Mutations in a nanobody against a Leptospira DUF86 protein

The target, a DUF86 domain-containing protein from Leptospira: MDNKVQYLNQIIEIIDTKVTTFKQNKSRMHTTNYTAEKQVLTRTIEDAIKLAEDIKPVPFSLISDLKALIKQL

The starting nanobody, numbered sequentially along its chain: QVQLVESGGGPVEAGGSLRLSCAASGRTLGPFAMAWFRQAPGKEREFLSVLKWLLNTTSIADSVKGRFTMSRDPAKITVYLQMNGLKPEDTAVYYCAAKDPGYSSGLTRPEDYDDWGQGTQVTVSS

Predicted structure:
Amino acid sequence: MDNKVQYLNQIIEIIDTKVTTFKQNKSRMHTTNYTAEKQVLTRTIEDAIKLAEDIKPVPFSLISDLKALIKQL
Amino acid sequence: QVQLVESGGGPVEAGGSLRLSCAASGRTLGPFAMAWFRQAPGKEREFLSVLKWLLNTTSIADSVKGRFTMSRDPAKITVYLQMNGLKPEDTAVYYCAAKDPGYSSGLTRPEDYDDWGQGTQVTVSS
Repeated sequence: MDNKVQYLNQIIEIIDTKVTTFKQNKSRMHTTNYTAEKQVLTRTIEDAIKLAEDIKPVPFSLISDLKALIKQL
Repeated sequence: QVQLVESGGGPVEAGGSLRLSCAASGRTLGPFAMAWFRQAPGKEREFLSVLKWLLNTTSIADSVKGRFTMSRDPAKITVYLQMNGLKPEDTAVYYCAAKDPGYSSGLTRPEDYDDWGQGTQVTVSS
């Protein structure tokens, strides 16, 4: 149980880093690279949501923020 | 368990500025939100601001809007409270709080937060 939480924390830290870099570089990307990186980030965030849904008690506020983060990409 | 350490408090004259810092360390699911509160003698803790970590969005209490701003440094897992135009009425102990990802609830009440710092004193002289 604690391992799932620690693993989710590690994935969230990676997401935070990659989203921050993606947002900073957004204006300099070619359209093809932008679309590809957005899709990879979206999948990574969706995987984190699935992992979070398996934690008890379910962290509904985190899941809501992860979904909102996808919309910010 | 998250350890929160506030710094940057102290005496300041009215109209002056201070920047408070709160560094987070230890194990956590990752901060869902970090907030600043203050408590003047004989009063309850007052909500000042909250930052939602993943979204990097902030909300500021109306009573300090325009004077106080909140920000983060993600590399240091640190939040800041920039306080400008300080008044004697701002004299209080300022607390940092953190909320782990978990139950959906409000973000403006002290009971909404899981972890608290020890506080840093801000004293504004006239």

All structures were computed rather than measured, as was every judgment of whether binding rose, fell or held steady.

1. The first mutant of the starting nanobody was Phe32Pro/Leu54Tyr. Phe32 in CDR1 had rested on the target's Ser61 and Asp65, and Leu54 in CDR2 on its Leu66. The mutant ranked worse, so the starting design remained the baseline. No reliable pose emerged; proline may have distorted its loop, or tyrosine may have fitted poorly.

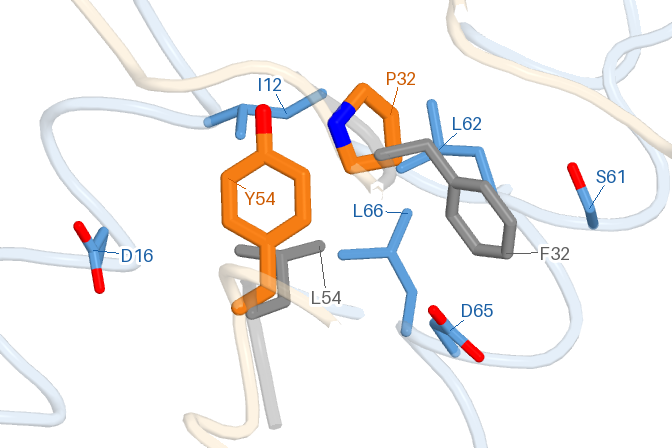
Phe32Pro/Leu54Tyr overlaid on the earlier pose near target Ile12, Ser61, Asp65 and Leu66, with old side chains gray, new ones orange and target residues blue. The close-ups each come from a single predicted structure, whose polar contacts are dashed; the description keeps to bonds found in a majority of the models.

2. Pro101Leu replaced a CDR3 proline that lay against target Leu62. Predicted binding was far stronger, and this became the baseline. Leu101 itself made no steady contact, but the binder's Gly102 gained a backbone hydrogen bond to target Leu62, while its Thr28 and Leu29 reached target Glu13 and Ile12. Removing proline's rigid ring probably let the loops settle differently.

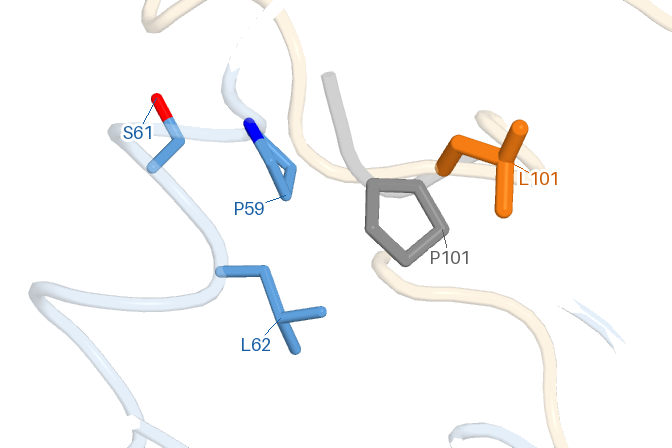
Pro101Leu beside target Pro59, Ser61 and Leu62.

3. In Gly30Leu/Lys52Arg, the CDR1 glycine had lacked any steady contact, and the CDR2 lysine had formed a salt bridge with target Asp65. The pair came out ahead in the prediction and was carried forward. Arg52 kept the bridge, and Leu30 covered target Ile12, Glu13 and Asp16, as binder residues 28 and 29 let go of that patch. The added nonpolar packing plausibly helped, though neither mutation was tested alone.

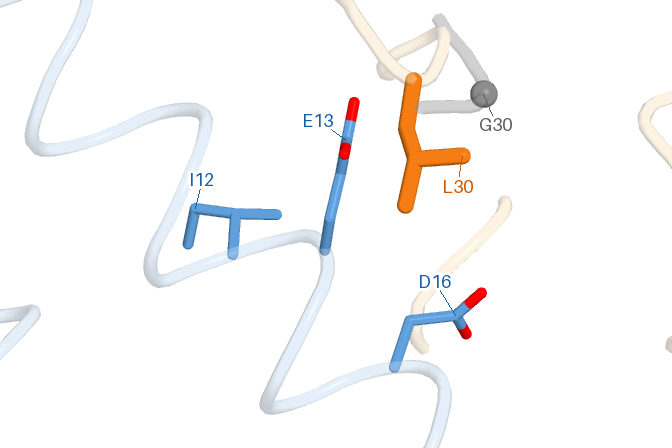
Gly30Leu beside target Ile12, Glu13 and Asp16.

4. Leu30Arg/Leu55Ile changed that new leucine and a CDR2 leucine lying along target Asp65, Ala68, Leu69 and Gln72. The ranking was about level, and the baseline stayed. Both replacements preserved the packing, and Arg30 added a salt bridge to target Asp16. An exposed charge pair may barely repay the cost of shedding water.

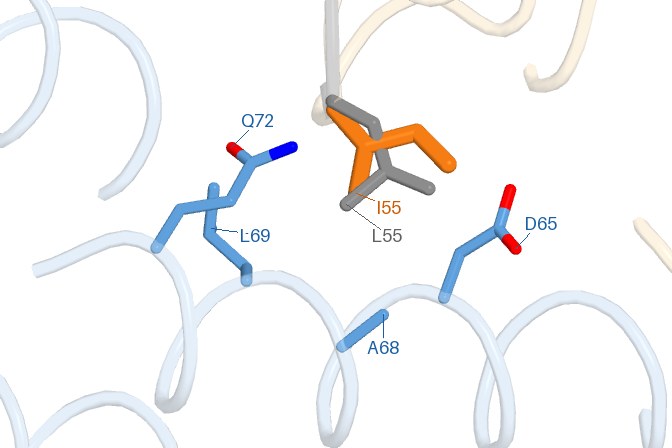
Leu55Ile beside target Asp65, Ala68, Leu69 and Gln72.

5. Next came Phe32Tyr/Arg52Lys. The phenylalanine had packed against target Ser61, Leu62 and Asp65, and the arginine had paired with Asp65. This mutant was predicted to bind worse. Yet Tyr32 kept the packing and added a hydrogen bond to Asp65, and Lys52 kept the salt bridge, so the contacts left the decline unexplained.

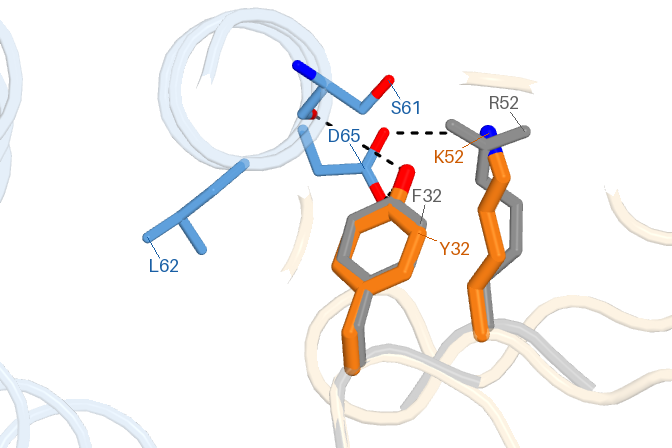
Phe32Tyr/Arg52Lys beside target Ser61, Leu62 and Asp65.

6. Leu30Met/Leu54Ala altered the leucine over target Ile12, Glu13 and Asp16 and the one spanning target Ile12, Asp16 and Leu66. It came out far behind in the prediction. Met30 retained its partners, but Ala54 only grazed target Leu66 and Leu69, and the binder's Leu55 lost target Gln72. Alanine was probably too small to fill the space between the target's helices.

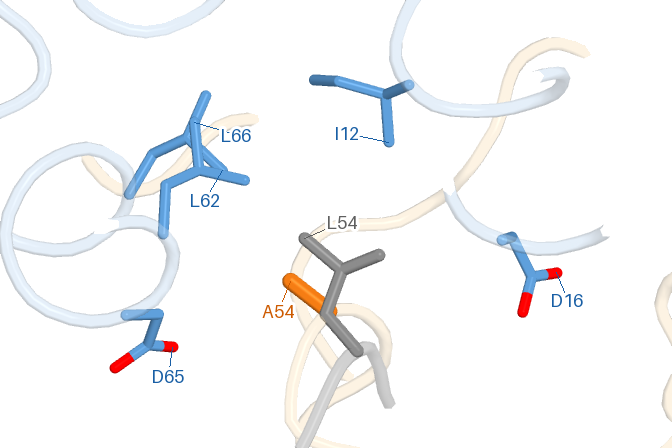
Leu54Ala among target Ile12, Asp16, Leu62 and Leu66.

7. Phe32Leu/Trp53Met removed the ring on target Ser61, Leu62 and Asp65, along with a CDR2 tryptophan hydrogen-bonded to target Asp16. Predicted binding was essentially unchanged, and the baseline stood. Leu32 covered the same residues, suggesting that a nonpolar side chain could suffice there without a ring. Met53 scarcely reached Asp16, so the tryptophan's bond appeared dispensable in this combination.

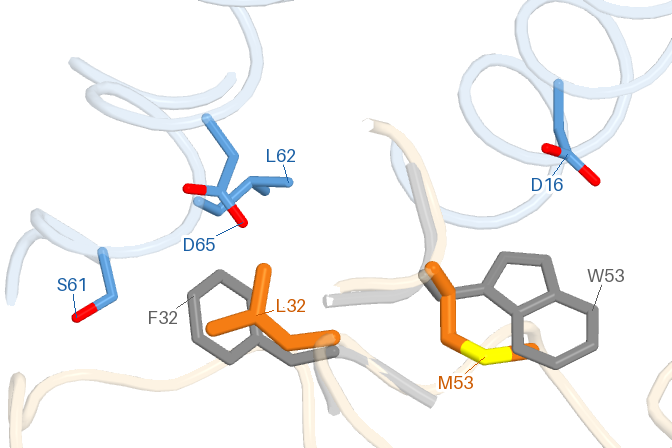
Phe32Leu/Trp53Met beside target Asp16, Ser61, Leu62 and Asp65.

8. Phe32Arg changed only the ring lying on target Ser61, Leu62 and Asp65. It ranked worse. Arg32 formed a salt bridge with Asp65 but left Leu62, and the binder's framework Arg72 lost its hydrogen bond to target Thr20. The new charge pair apparently could not replace phenylalanine's nonpolar cover.

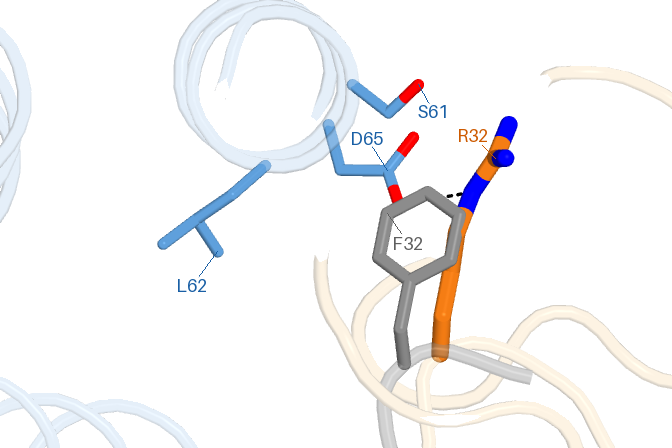
Phe32Arg beside target Ser61, Leu62 and Asp65.

9. Trp53Asp/Tyr103Phe involved the tryptophan bonded to target Asp16 and a CDR3 tyrosine resting on the target loop at Pro57, Val58 and Pro59. Predicted binding was far weaker, with no dependable pose. Placing an aspartate near Asp16 could have caused repulsion, although the loss of tyrosine's hydroxyl could also have mattered.

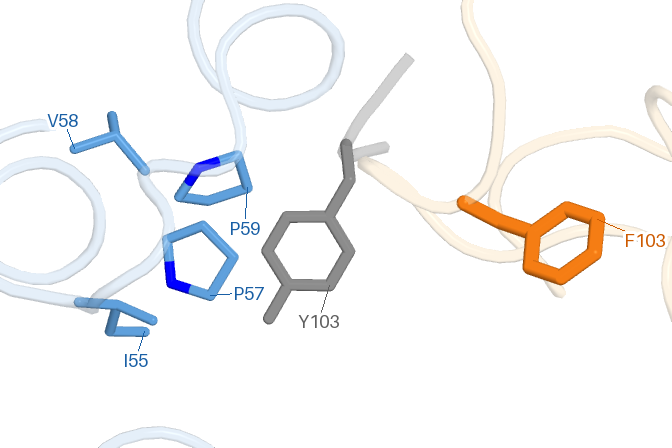
Tyr103Phe overlaid on the earlier pose near target Pro57, Val58 and Pro59.

10. In Leu54Tyr/Ser104Asn, the leucine had touched target Ile12, Asp16 and Leu66, and the CDR3 serine had hydrogen-bonded through its backbone to target Ser61. The mutant ranked far worse. Asn104 kept that bond, whereas Tyr54 lay on target Ile12 and Leu62, away from Asp16 and Leu66. The ring may have been too bulky for leucine's niche.

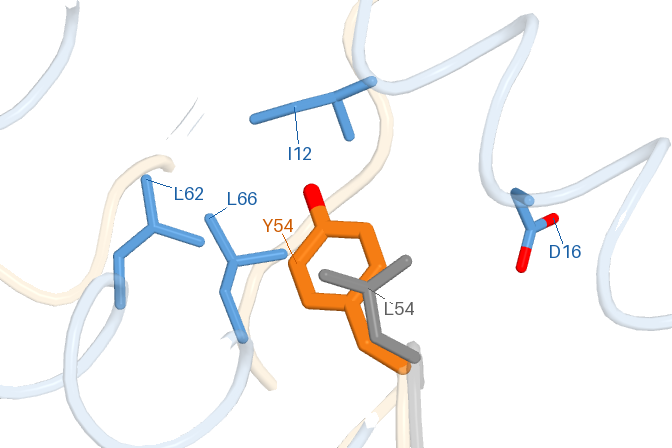
Leu54Tyr among target Ile12, Asp16, Leu62 and Leu66.

11. Leu54Asp/Ser104Asn revisited the same leucine between the target's helices and the same serine at target Ser61. It was predicted to bind far worse, and no trustworthy pose was found. A carboxylate would be poorly suited to a greasy site flanked by target Asp16 and Asp65, though Asn104, shared with the previous mutant, could not be cleared of blame.

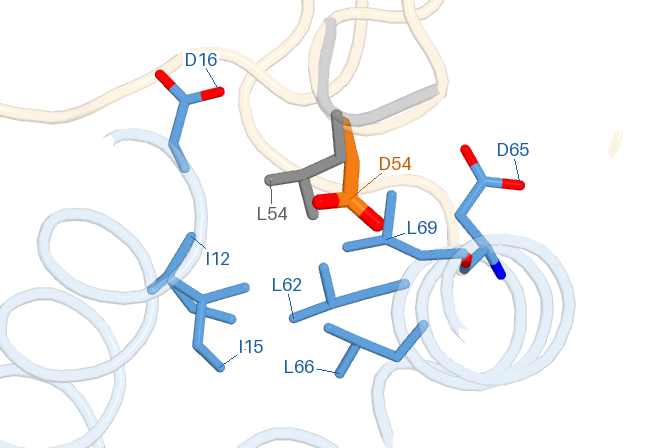
Leu54Asp overlaid on the earlier pose near target Ile12, Asp16, Asp65 and Leu66.

12. Arg52Gly/Tyr103Lys replaced the salt-bridge partner of target Asp65 and the ring on target Pro57, Val58 and Pro59. The prediction put it far behind, without a convincing pose. Glycine could offer no charge, and lysine no flat face for the prolines, so either loss might have been responsible.

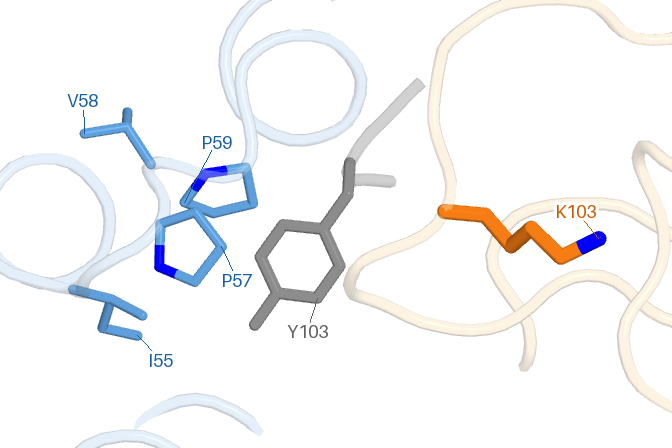
Tyr103Lys overlaid on the earlier pose near target Pro57, Val58 and Pro59.

13. Arg27Asn/Leu55His paired a CDR1 arginine that had no steady contact with the leucine along target Asp65, Ala68, Leu69 and Gln72. Predicted binding weakened greatly. Asn27 also made no steady contact, while His55 hydrogen-bonded to Asp65 and kept the backbone bond to Gln72 but abandoned Ala68 and Leu69. Uncovering that nonpolar patch was the likelier cause.

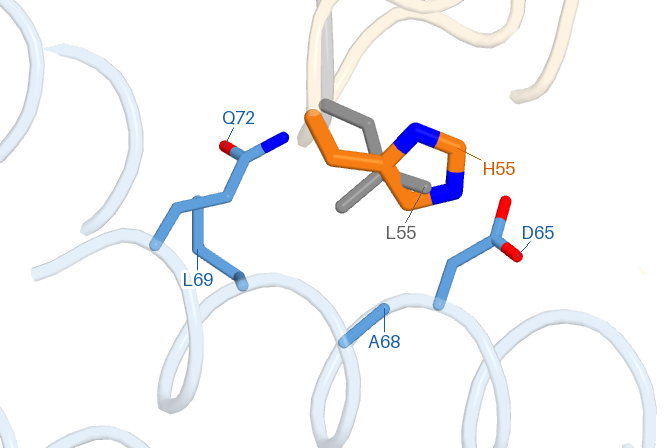
Leu55His beside target Asp65, Ala68, Leu69 and Gln72.

14. Gly102Leu/Arg109Ser lay wholly in CDR3. The glycine had made backbone hydrogen bonds with target Phe60, Ser61 and Leu62, and the arginine had no lasting contact. The mutant ranked better and became the baseline. Leu102 traded those bonds for packing on target Val5 and Pro59, and the binder's Leu29 also reached Val5, while its Leu30 and Leu101 engaged target Asn9. The extra nonpolar burial probably helped, although Ser109, still without a steady partner, may have contributed indirectly.

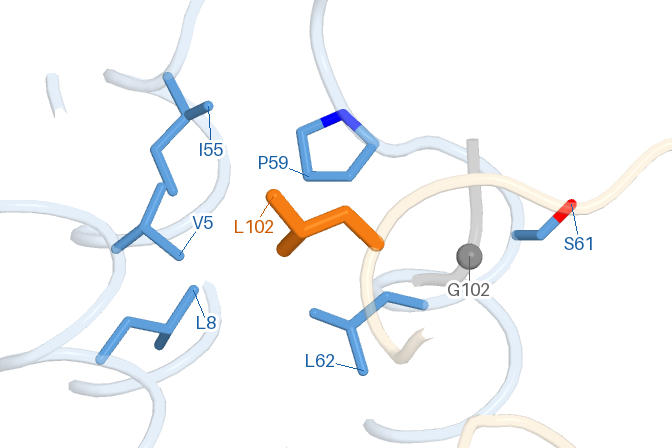
Gly102Leu near target Val5, Pro59, Ser61 and Leu62.

15. Leu29Phe/Arg52Lys changed a CDR1 leucine on target Val5 and Asn9 and the arginine paired with target Asp65. It finished about even in the prediction and was not kept. Phe29 touched Asn9 but not Val5, and Lys52 maintained the salt bridge, suggesting that either positive residue could serve.

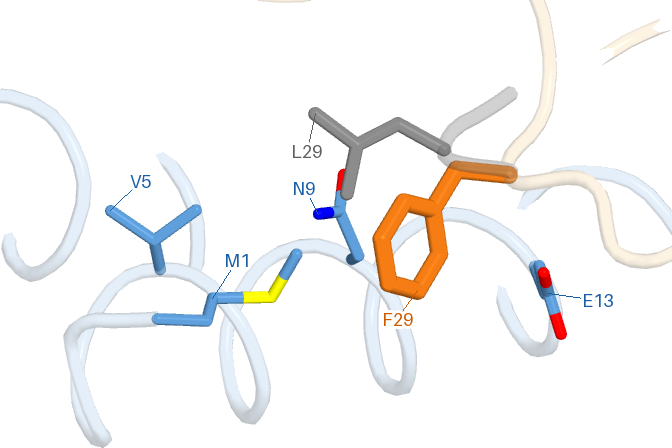
Leu29Phe near target Val5, Asn9 and Glu13.

16. Leu55Arg/Leu102Ile altered the leucine along target Asp65, Ala68, Leu69 and Gln72 and the one on target Val5 and Pro59. This mutant was predicted to bind worse. Ile102 kept its partners and added the target's Ile55, while Arg55 formed a salt bridge with Asp65 but left Ala68 and Leu69. As with histidine, a polar bond seemed a poor exchange for that packing.

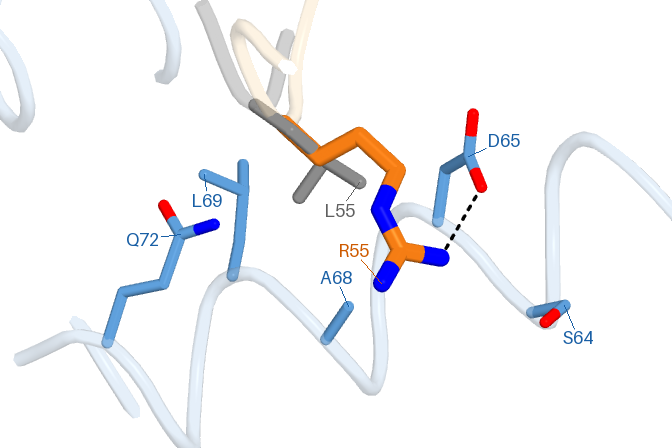
Leu55Arg beside target Asp65, Ala68, Leu69 and Gln72.

The best design was mutant 14, carrying Gly30Leu/Lys52Arg/Pro101Leu/Gly102Leu/Arg109Ser. It ranked far better than the start and had a confidently predicted interface.

Its sequence was: QVQLVESGGGPVEAGGSLRLSCAASGRTLLPFAMAWFRQAPGKEREFLSVLRWLLNTTSIADSVKGRFTMSRDPAKITVYLQMNGLKPEDTAVYYCAAKDLLYSSGLTSPEDYDDWGQGTQVTVSS

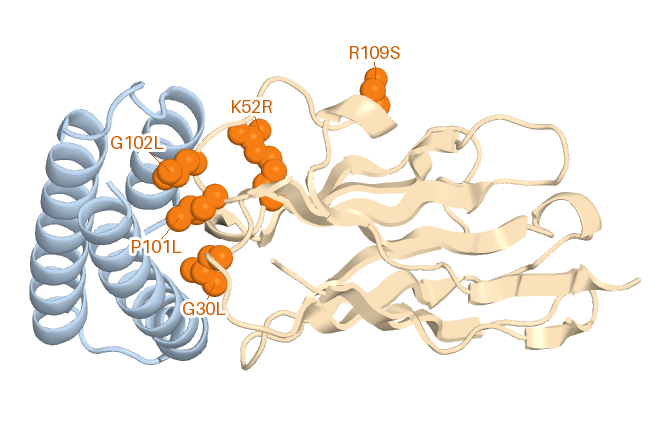
The final complex, with the target pale blue, the binder pale orange and side chains that differ from the start as orange spheres.

Overall, the predictions favored nonpolar cover of this target's helices and adjoining loop. In the binder, that meant leucine at 54 against target Ile12 and Leu66, leucine or isoleucine at 55 on target Ala68 and Leu69, and phenylalanine or leucine at 32 on target Leu62. They also favored leucine over proline at 101 and, in paired mutations, leucine over glycine at 30 and 102, reaching target Ile12, Val5 and Pro59.

Around this packing, the favored design kept a positive residue at 52 for target Asp65, its framework Arg72 for target Asp16, and Tyr103 on the target's prolines, with a hydrogen bond to the Pro57 backbone. Binder positions 29, 30 and 53 appeared to allow some variety.

The changes to avoid, mostly inferred from paired mutations, were small, aromatic or acidic residues at 54, an acid at 53, and stripping the charge from 52 together with the ring from 103. At 32 and 55, the predictions consistently favored keeping the nonpolar side chain over adding another polar bond to target Asp65.